# Shaping a nanobody against the cell division inhibitor from Cellvibrionaceae

The target is a cell division inhibitor from Cellvibrionaceae.

Target sequence, numbered from 1 along the chain shown: MTNTVRIDEQPGGEPRYNSGVTELVLTSHSPEQAALLLPMLAYLSKTCHDRWITWIAPHNITRQSLESFGIDTRLIRLIHCHDQQNTLWITWEALAAGNSHTVIASPGKLNDKELKQLESAAAQGHCQGLLLRVR

Starting nanobody, numbered the same way, straight through its loops: QVQLVESGGGLVQPGGSLRLSCAASGITFSKNGVGWYRQAPGKQRELVARSFTEDFLQYADSVKGRFTISRDNDKSTVYLQMNSLKPEDTAVYYCNIFISHLDSGEYTDSWGQGTQVTVSS

Folding the sequences together gives this model.
């Protein structure tokens, strides 16, 4: 199931493994991305220690900047893509692999069939997918 | 180390069919994104079809319903069945394999030499 959400649902208590893909629709500037995502990463870095948090093609985000925000990056991996065409494949692979708790990616505008494929990959990998889309 | 060899190109009349093959060596074929791109003279190379899995296929709008990508992992071969060919399909067709190594954050892109497809009466 694919949802479009402007605020994260229900943080709190013990982390739960969900599988699925959520689209976050952002305006086109970095402060909005930071204001939304960095607190979530800080929470996940303190509470989820069993699998990767994988961020594909992050914009203006470095490991150093995450650490300066107080985020434990030991289980955070940043995957930089030089070719936007490959971002969809890398996202699919990360979702399906089973070694990520959460995958954050910006694979561009996706049709319904592509979204369903990413949902299927997230279910296979028991992974939460967070797709960032800029209007 | 990875070598891709396309075959099956040629001259065909409008409405005709061709089947392109791409044989890969030096790689375990399964779990790789494979695809076909084409480049007409004076144009940029464009995606024709990609197969991420047997069930996750991507096609350019201009070829949907006419072209079918498939793969045979045992033979390390990817195919492009091209039906109802049009003059605008004339191009050099390239095979591509994309290999991702998530653990290291690396990936490689391998391309074949290309095979010419010409659709003309």
């Amino acid at each position: 199931m694919t949802n479009t959400v402007r605020i994260d649902e229900q943080p709190g208590g013990e982390p739960r493994y969900n599988s699925g893909v959520t689209e976050l629709v952002l305006t086109s500037h970095s402060p909005e991305q930071a204001a939304l995502l960095l607190p979530m990463l800080a929470y996940l870095s303190k509470t989820c220690h069993d699998r990767w948090i994988t961020w594909i093609a992050p914009h203006n985000i470095t490991r150093q900047s995450l650490e300066s925000f107080g985020i434990d990056t030991r289980l955070i991996r940043l995957i930089h893509c030089h070719d936007q065409q490959n971002t969809l494949w890398i996202t699919w692979e990360a979702l399906a692999a089973g070694n990520s708790h959460t995958v954050i990616a910006s694979p561009g505008k996706l049709n319904d069939k592509e979204l369903k494929q990413l949902e299927s990959a997230a279910a296979q990998g028991h992974c939460q997918g967070l797709l960032l889309r800029v209007r | 180390q990875v070598q891709l060899v396309e075959s099956g190109g040629g001259l065909v009349q409008p409405g005709g069919s061709l089947r392109l093959s791409c044989a890969a060596s030096g790689i375990t074929f399964s779990k790789n994104g494979v695809g076909w791109y084409r480049q007409a003279p004076g144009k940029q190379r464009e995606l024709v079809a990609r197969s991420f899995t047997e069930d996750f296929l991507q096609y350019a709008d201009s070829v949907k319903g006419r072209f079918t990508i498939s793969r045979d992992n045992d033979k390390s071969t990817v195919y492009l069945q091209m039906n109802s060919l049009k003059p605008e399909d004339t191009a050099v067709y390239y095979c591509n394999i994309f290999i991702s190594h998530l653990d290291s954050g690396e990936y490689t892109d391998s391309w074949g030499q290309g095979t010419q497809v010409t659709v003309s009466s």

Everything said here about structure or binding is a computed prediction; none of it has been measured.

## Phe56 in CDR2 and Tyr107 in CDR3

Is binding impaired by Phe56Tyr/Tyr107Glu, made on the starting nanobody, which is the first working design? Yes, badly impaired, according to the prediction. In the working design, the binder's Phe56 lies against Leu88, Trp92, Glu114 and Gln117 of the target. Its Tyr107 rests on the target's Cys81 and His82, and its side chain hydrogen-bonds to the backbone of His82. With both edits in place, neither new side chain can be placed reliably. Glutamate has no aromatic ring to cover Cys81 and His82, which may be part of the trouble, but the two edits came together and the blame can't be divided. The working design is unchanged.

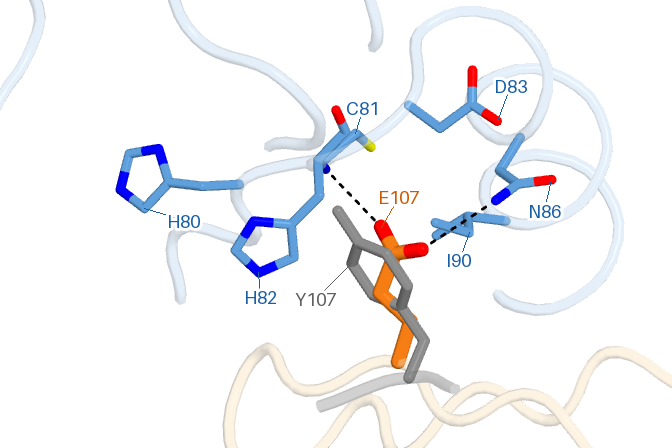
Close-up of Tyr107Glu, with the old side chain in gray, the new one in orange and target residues including Cys81, His82 and Asp83 in blue. Each close-up shows one of several predicted models, with close polar atoms joined by dashes; only those that persist from model to model count as bonds in the text.

How should the Tyr107Arg variant be ranked against the working design in binding the target? Far below it, by prediction. This time the edit stands alone, so the loss belongs to position 107. Tyrosine gives the target a flat ring and a hydroxyl group; arginine gives it a long, flexible, positively charged chain. The model finds no dependable position for that arginine, so its contacts can't be compared one by one. A likely reason for the loss is the missing aromatic ring. Tyr107 stays.

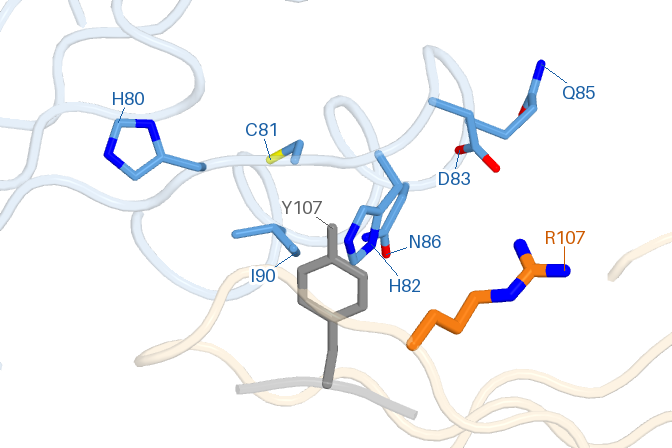
Close-up of Tyr107Arg, with target residues including Cys81, His82 and Gln85.

Does Phe56Val/Tyr107His make the binder–target association less stable? Yes, much less stable in the computed ranking. Valine keeps the nonpolar character of Phe56 but is much smaller. Histidine keeps a ring at 107, but a smaller one without tyrosine's hydroxyl. Neither replacement has a trustworthy placement against the target. Lost size at both positions is a reasonable suspicion, though this pair can't show which edit costs more. Neither is carried forward.

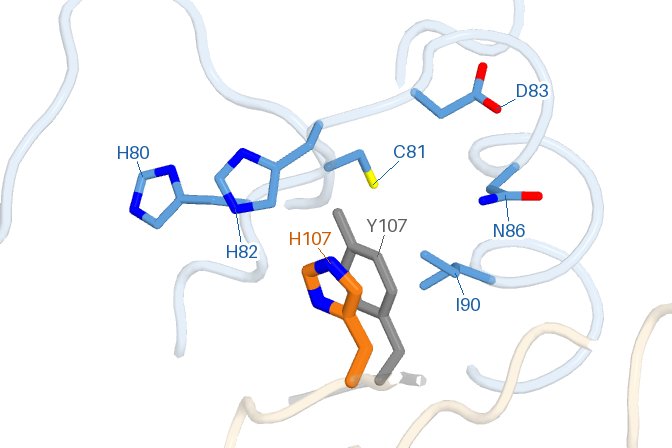
Close-up of Tyr107His, with target residues including Cys81, His82 and Asn86.

If Phe56Ser were made, would binding to the target suffer? Yes, it is expected to suffer heavily. Here position 56 is tested by itself. Phe56 covers a surface made by Leu88 and Trp92 together with Glu114 and Gln117, all in helices of the target. Serine is small and polar, and the model can't settle where it goes. It probably leaves the nonpolar part of that surface poorly covered. Phe56 remains in the working design.

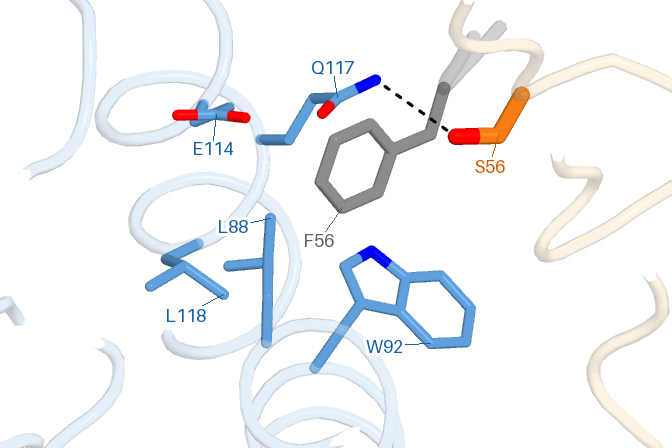
Close-up of Phe56Ser, with target residues including Leu88, Trp92, Glu114 and Gln117.

## Asp55 and Thr53, beside Phe56 in CDR2

With respect to the target, would you kindly let me know whether the Asp55Leu variant is predicted to be an improvement on the working design? No, it is a long step backward. Asp55 meets the target through its own backbone, which hydrogen-bonds to Gln117. Leucine has a backbone too, so the contact list alone doesn't explain why the prediction falls so far. What can be said is that the model no longer places this residue with any certainty. Asp55 is kept.

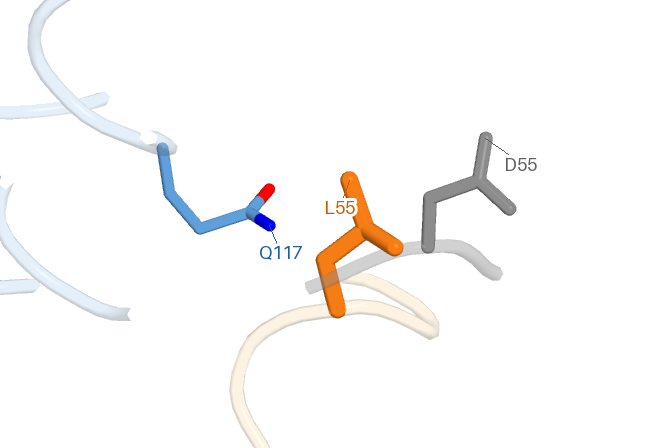
Close-up of Asp55Leu, with the target's Gln117.

Is binding impaired by Thr53Leu/Tyr107Leu? Yes, severely, in the model's estimate. Thr53 sits against the target's Trp92, while Tyr107 has its place by Cys81 and His82. Leucine is nonpolar at both positions, yet neither leucine gains a reliable placement. At 107, leucine offers grease without a ring or a hydroxyl, which may explain some of the loss. Because Thr53 changes at the same time, its share is unknown. Both original residues stay.

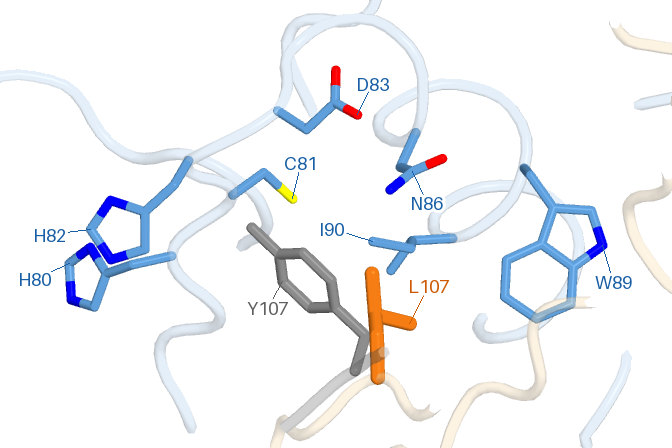
Close-up of Tyr107Leu, with target residues including Cys81, His82, Asn86 and Trp89.

## CDR3 and CDR2 around Trp89

How should the Phe98Leu variant be ranked against the working design in binding the target? Far above it, by prediction. Phe98, in CDR3, lies against Asn86, Trp89 and Ile90 of the target. Leu98 keeps the first two and gives up Ile90. Around it, Tyr37 gains a hydrogen bond to Asn86, the backbone of Leu47 gains one to Gln85, and Ser100 now also rests against Glu93. The salt bridge from the binder's Asp103 to the target's Arg77 disappears. The smaller side chain may let its neighbors settle closer to the helix. The working design now carries Phe98Leu.

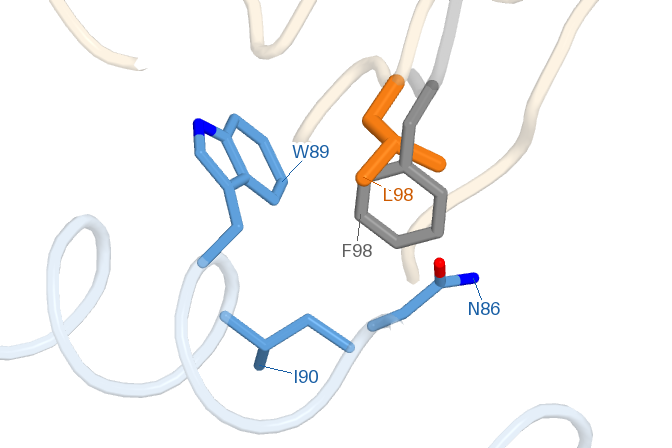
Close-up of Phe98Leu, with the target's Asn86, Trp89 and Ile90.

Does Gln58Arg make the binder–target association less stable? Yes, much less stable, the prediction says. Gln58, in CDR2, only grazes Gln85 and Leu88. Arg58 forms a salt bridge with the target's Glu114, which looks attractive by itself. Yet two hydrogen bonds to Gln85 vanish: one from the backbone of Leu47, and one from the side chain of Arg50 to Gln85's backbone. The new charge pair probably doesn't repay what its neighbors lose. Gln58 is kept.

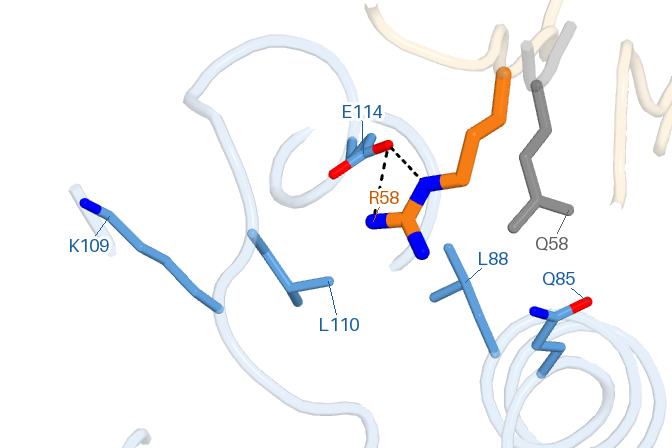
Close-up of Gln58Arg, with target residues including Gln85, Leu88 and Glu114.

If Ser100Val were made, would binding to the target suffer? Yes, a large loss is predicted. In the working design, Ser100 touches Glu93 and hydrogen-bonds to it. Val100 still lies against Glu93 and adds Ile90, but its side chain can't form a hydrogen bond. Elsewhere, Tyr37 loses its bond to Asn86, the backbone of Leu47 loses its bond to Gln85, and Phe52 comes away from Trp92. A nonpolar side chain is likely a poor partner for the charged Glu93. Ser100 stays.

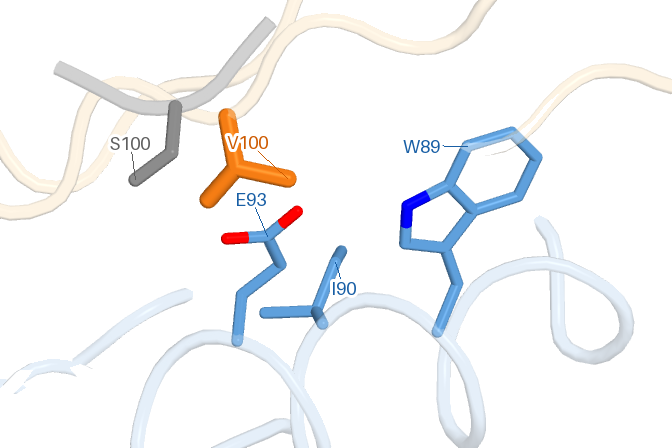
Close-up of Ser100Val, with the target's Trp89, Ile90 and Glu93.

With respect to the target, would you kindly let me know whether the Phe52Tyr variant is predicted to be an improvement on the working design? No, it falls far behind. Phe52, in CDR2, rests on Leu88, Trp89 and Trp92. Tyr52 keeps the first two and gains a hydrogen bond to Trp89, but contact with Trp92 is lost, as is the hydrogen bond from Leu47's backbone to Gln85. The added hydroxyl may fit badly on so nonpolar a surface, even with a partner for it. Phe52 remains.

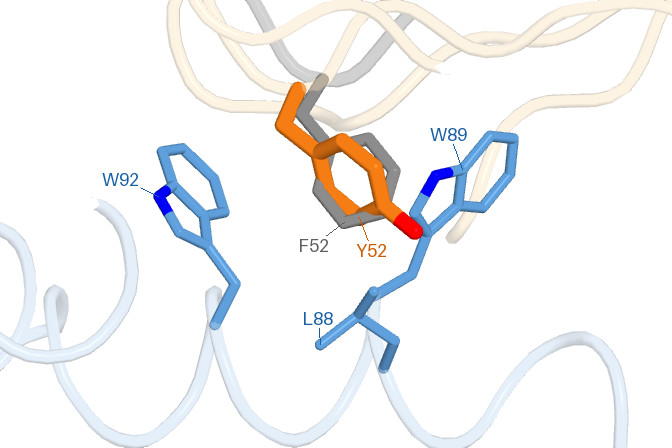
Close-up of Phe52Tyr, with the target's Leu88, Trp89 and Trp92.

Is binding impaired by Leu98Ser? Yes, strongly, as the model sees it. Leu98 is the residue carried forward earlier, lying against Asn86 and Trp89. Serine is smaller and polar, and its position against the target can't be modelled with confidence. The likeliest reason is that it offers too little nonpolar surface to Trp89. Taken with the earlier change from phenylalanine, the prediction favors a medium-sized greasy side chain here over both a large ring and a small polar group. Leu98 is kept.

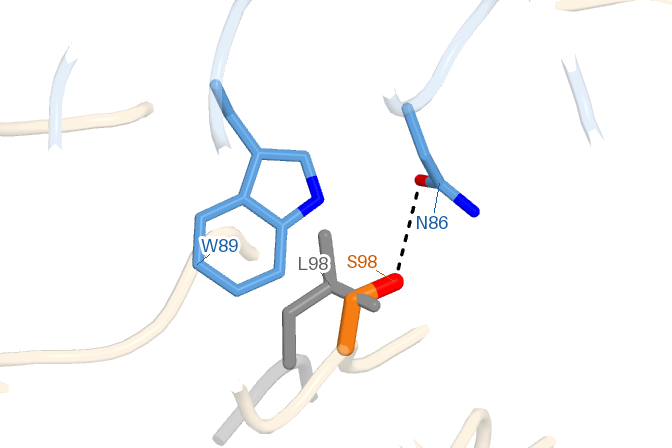
Close-up of Leu98Ser, with the target's Asn86 and Trp89.

## The far part of CDR3, and CDR1

How should the Gly105Ser variant be ranked against the working design in binding the target? Above it, by a plain margin in the prediction. Gly105, in CDR3, is only just within reach of Arg77 and Ile79 on a strand of the target, and Ser105 is no closer. The one new contact is some distance along the binder, where Lys31 of CDR1 comes to lie against Trp92. Nothing in the contacts ties that shift to the serine, so the gain goes unexplained. Gly105Ser joins Phe98Leu in the working design.

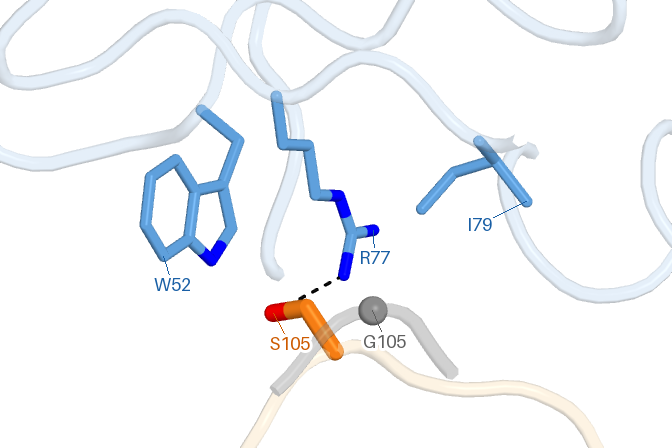
Close-up of Gly105Ser, with the target's Trp52, Arg77 and Ile79.

Does Lys31Arg/Glu106Arg make the binder–target association less stable? No, it is predicted to become plainly more stable. Lys31 already touches Trp92 and hydrogen-bonds through its backbone to Trp89. Arg31 keeps both contacts, reaches Glu93 and Ala97 as well, and forms a salt bridge with Glu93. Glu106 has no lasting contact with the target, and Arg106 merely skims Ile79. Leu47, meanwhile, no longer rests on Gln85. The opposite charges of Arg31 and Glu93 offer a plausible reason for the gain, but neither edit was tried alone. Both enter the working design.

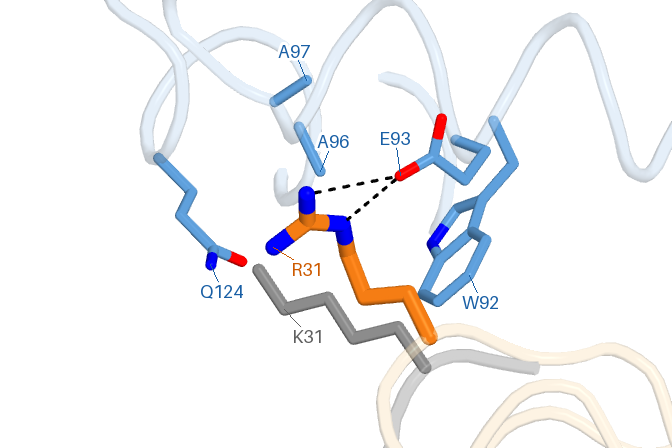
Close-up of Lys31Arg, with target residues including Trp92, Glu93 and Ala97.

## CDR1, CDR2 and CDR3 side by side

If Arg31Glu/Arg50Tyr were made, would binding to the target suffer? Yes, greatly, by prediction. Arg31 is paired with Glu93. Arg50, in CDR2, hydrogen-bonds to Asn86 and to the backbone of Gln85. After the edits, neither Glu31 nor Tyr50 has a placement worth trusting. Glutamate at 31 would bring a negative charge toward the target's own negative Glu93, a likely source of repulsion. How much of the loss comes from position 50 can't be told from this pair. Both arginines stay.

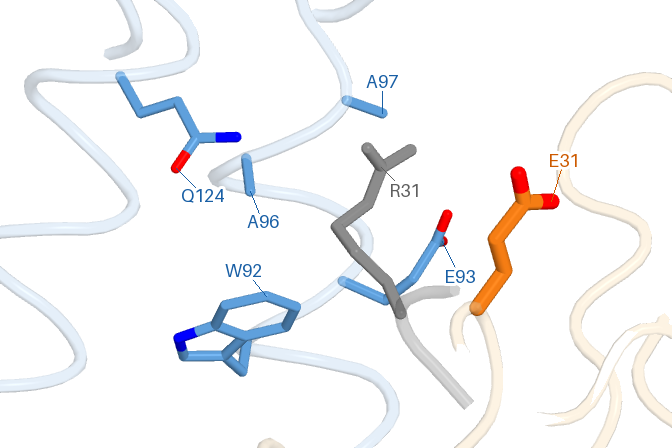
Close-up of Arg31Glu, with target residues including Trp92, Glu93 and Ala97.

With respect to the target, would you kindly let me know whether the Asn32Val/Phe56Ile variant is predicted to be an improvement on the working design? No, it is a marked step backward. Asn32, in CDR1, has only a glancing contact with Trp89, and Val32 has none that lasts. Ile56 holds on to Gln117 but loses Leu88, Trp92 and Glu114. Arg31's backbone loses its bond to Trp89, and Tyr107 leaves Trp89 while gaining hydrogen bonds to the backbones of His82 and Asp83. Isoleucine is probably too small to cover what phenylalanine covers, though Asn32Val may add to the damage. Neither edit is kept.

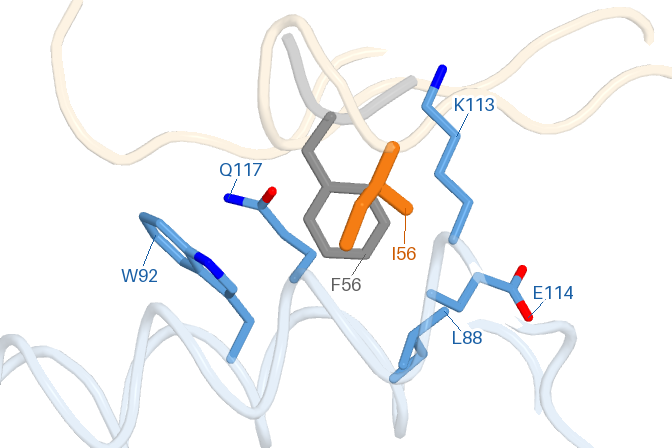
Close-up of Phe56Ile, with target residues including Leu88, Trp92, Glu114 and Gln117.

Is binding impaired by Tyr107Asp? Yes, gravely, on the computed evidence. In the current working design, Tyr107 has a broader role than at the start: it lies against Cys81, His82, Asn86, Trp89 and Ile90, and hydrogen-bonds to Asn86. Aspartate is short, charged and without a ring, and the model gives it no settled position. It most likely can't cover that broad patch. Tyr107 stays.

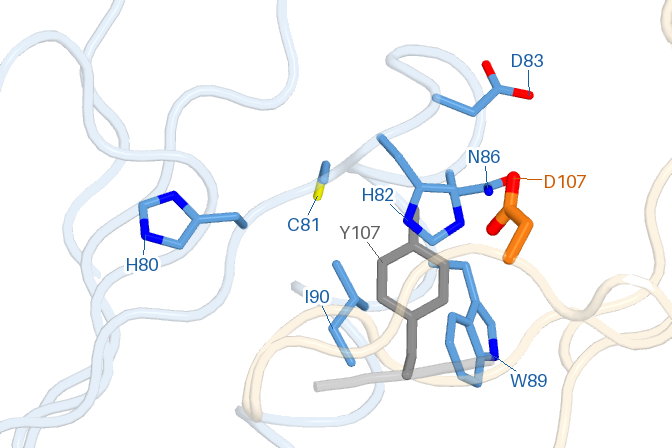
Close-up of Tyr107Asp, laid onto the earlier design's pose, with target residues including Cys81, His82, Asn86 and Trp89.

How should the Arg50Tyr/Phe56Leu variant be ranked against the working design in binding the target? Below it, plainly but not drastically, by prediction. Tyr50 has no lasting contact with the target, so Arg50's hydrogen bonds to Asn86 and to Gln85's backbone are gone. Leu56 lies against Lys113 and Glu114, away from Leu88, Trp92 and Gln117. Some contacts are rebuilt: Thr53 hydrogen-bonds to Gln117, Phe52 reaches Gln85, and Asp55's backbone bonds to Lys113 instead of Gln117. Phe52 also leaves Trp92. The new contacts probably don't make up for the old ones, and the two edits can't be separated here. Neither is carried forward.

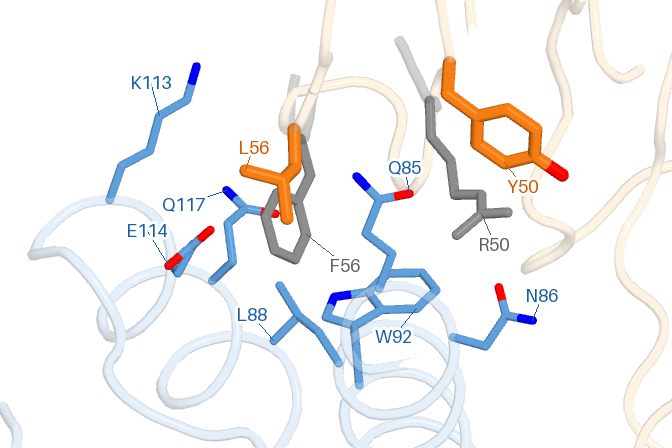
Close-up of Phe56Leu/Arg50Tyr, with target residues including Asn86, Trp92, Lys113 and Gln117.

Does Phe56Leu, this time without a partner, make the binder–target association less stable? Yes, far less stable, the model predicts. Leu56 keeps Glu114 and Gln117 but loses Leu88 and Trp92. Phe52 also parts from Trp92, and the backbone bond from Asp55 to Gln117 is lost. Asp103 regains a salt bridge with Arg77, without rescuing the ranking. Leucine is nonpolar, so the shortfall probably lies in its smaller size and missing ring. Phe56 is retained.

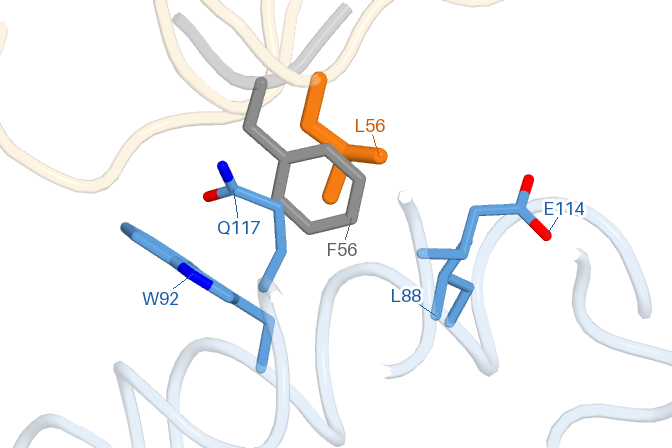
Close-up of Phe56Leu, with the target's Leu88, Trp92, Glu114 and Gln117.

The best design overall is therefore the starting nanobody with Lys31Arg/Phe98Leu/Gly105Ser/Glu106Arg. It is predicted to bind far better than the start.

Final nanobody: QVQLVESGGGLVQPGGSLRLSCAASGITFSRNGVGWYRQAPGKQRELVARSFTEDFLQYADSVKGRFTISRDNDKSTVYLQMNSLKPEDTAVYYCNILISHLDSSRYTDSWGQGTQVTVSS

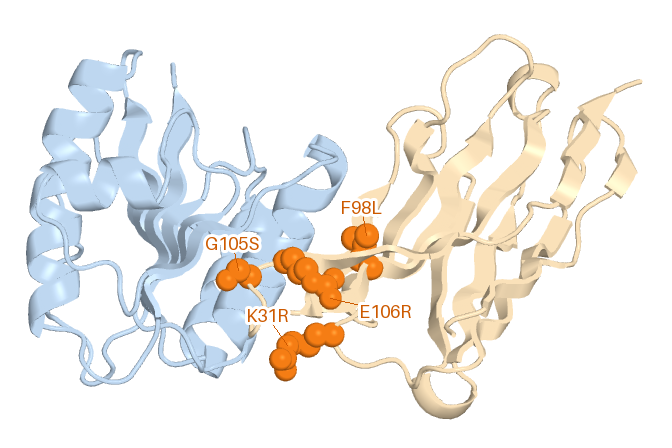
The whole final complex, with the target in pale blue, the binder in pale orange and the side chains that differ from the start as orange spheres.

## What this target wants from a binder

The predictions favor a binder that covers the helix residues Leu88, Trp89 and Trp92 with nonpolar side chains and meets the polar groups around them with matching partners. Phenylalanine suits position 56: serine and leucine each fail alone, and tyrosine, valine and isoleucine fail in company. Phenylalanine also suits 52, where even tyrosine's single extra hydroxyl goes with a large loss. Position 98 favors leucine over both phenylalanine and serine.

At 107, tyrosine is the safest choice. Arginine and aspartate fail there alone, while glutamate, histidine and leucine fail alongside other edits. The site seems to want a full-sized ring with a hydroxyl, and neither charge nor grease replaces it.

Near Glu93, the predictions favor serine at 100, which can hydrogen-bond, over valine, which can't. They also favor arginine at 31, with some doubt, since it was tested only together with other changes. The same doubt covers arginine at 50: tyrosine there ranks worse both times, but never as a lone edit. Asp55 is best left alone, and so, more tentatively, are Thr53 and Asn32. Serine at 105 helps for reasons the contacts don't show, and the value of arginine at 106 remains open.

The broader caution comes from Gln58Arg and Phe52Tyr. Each gains a polar contact with the target, loses others nearby, and ranks far lower. A new bond is worth having, on these predictions, only if the surrounding contacts survive it.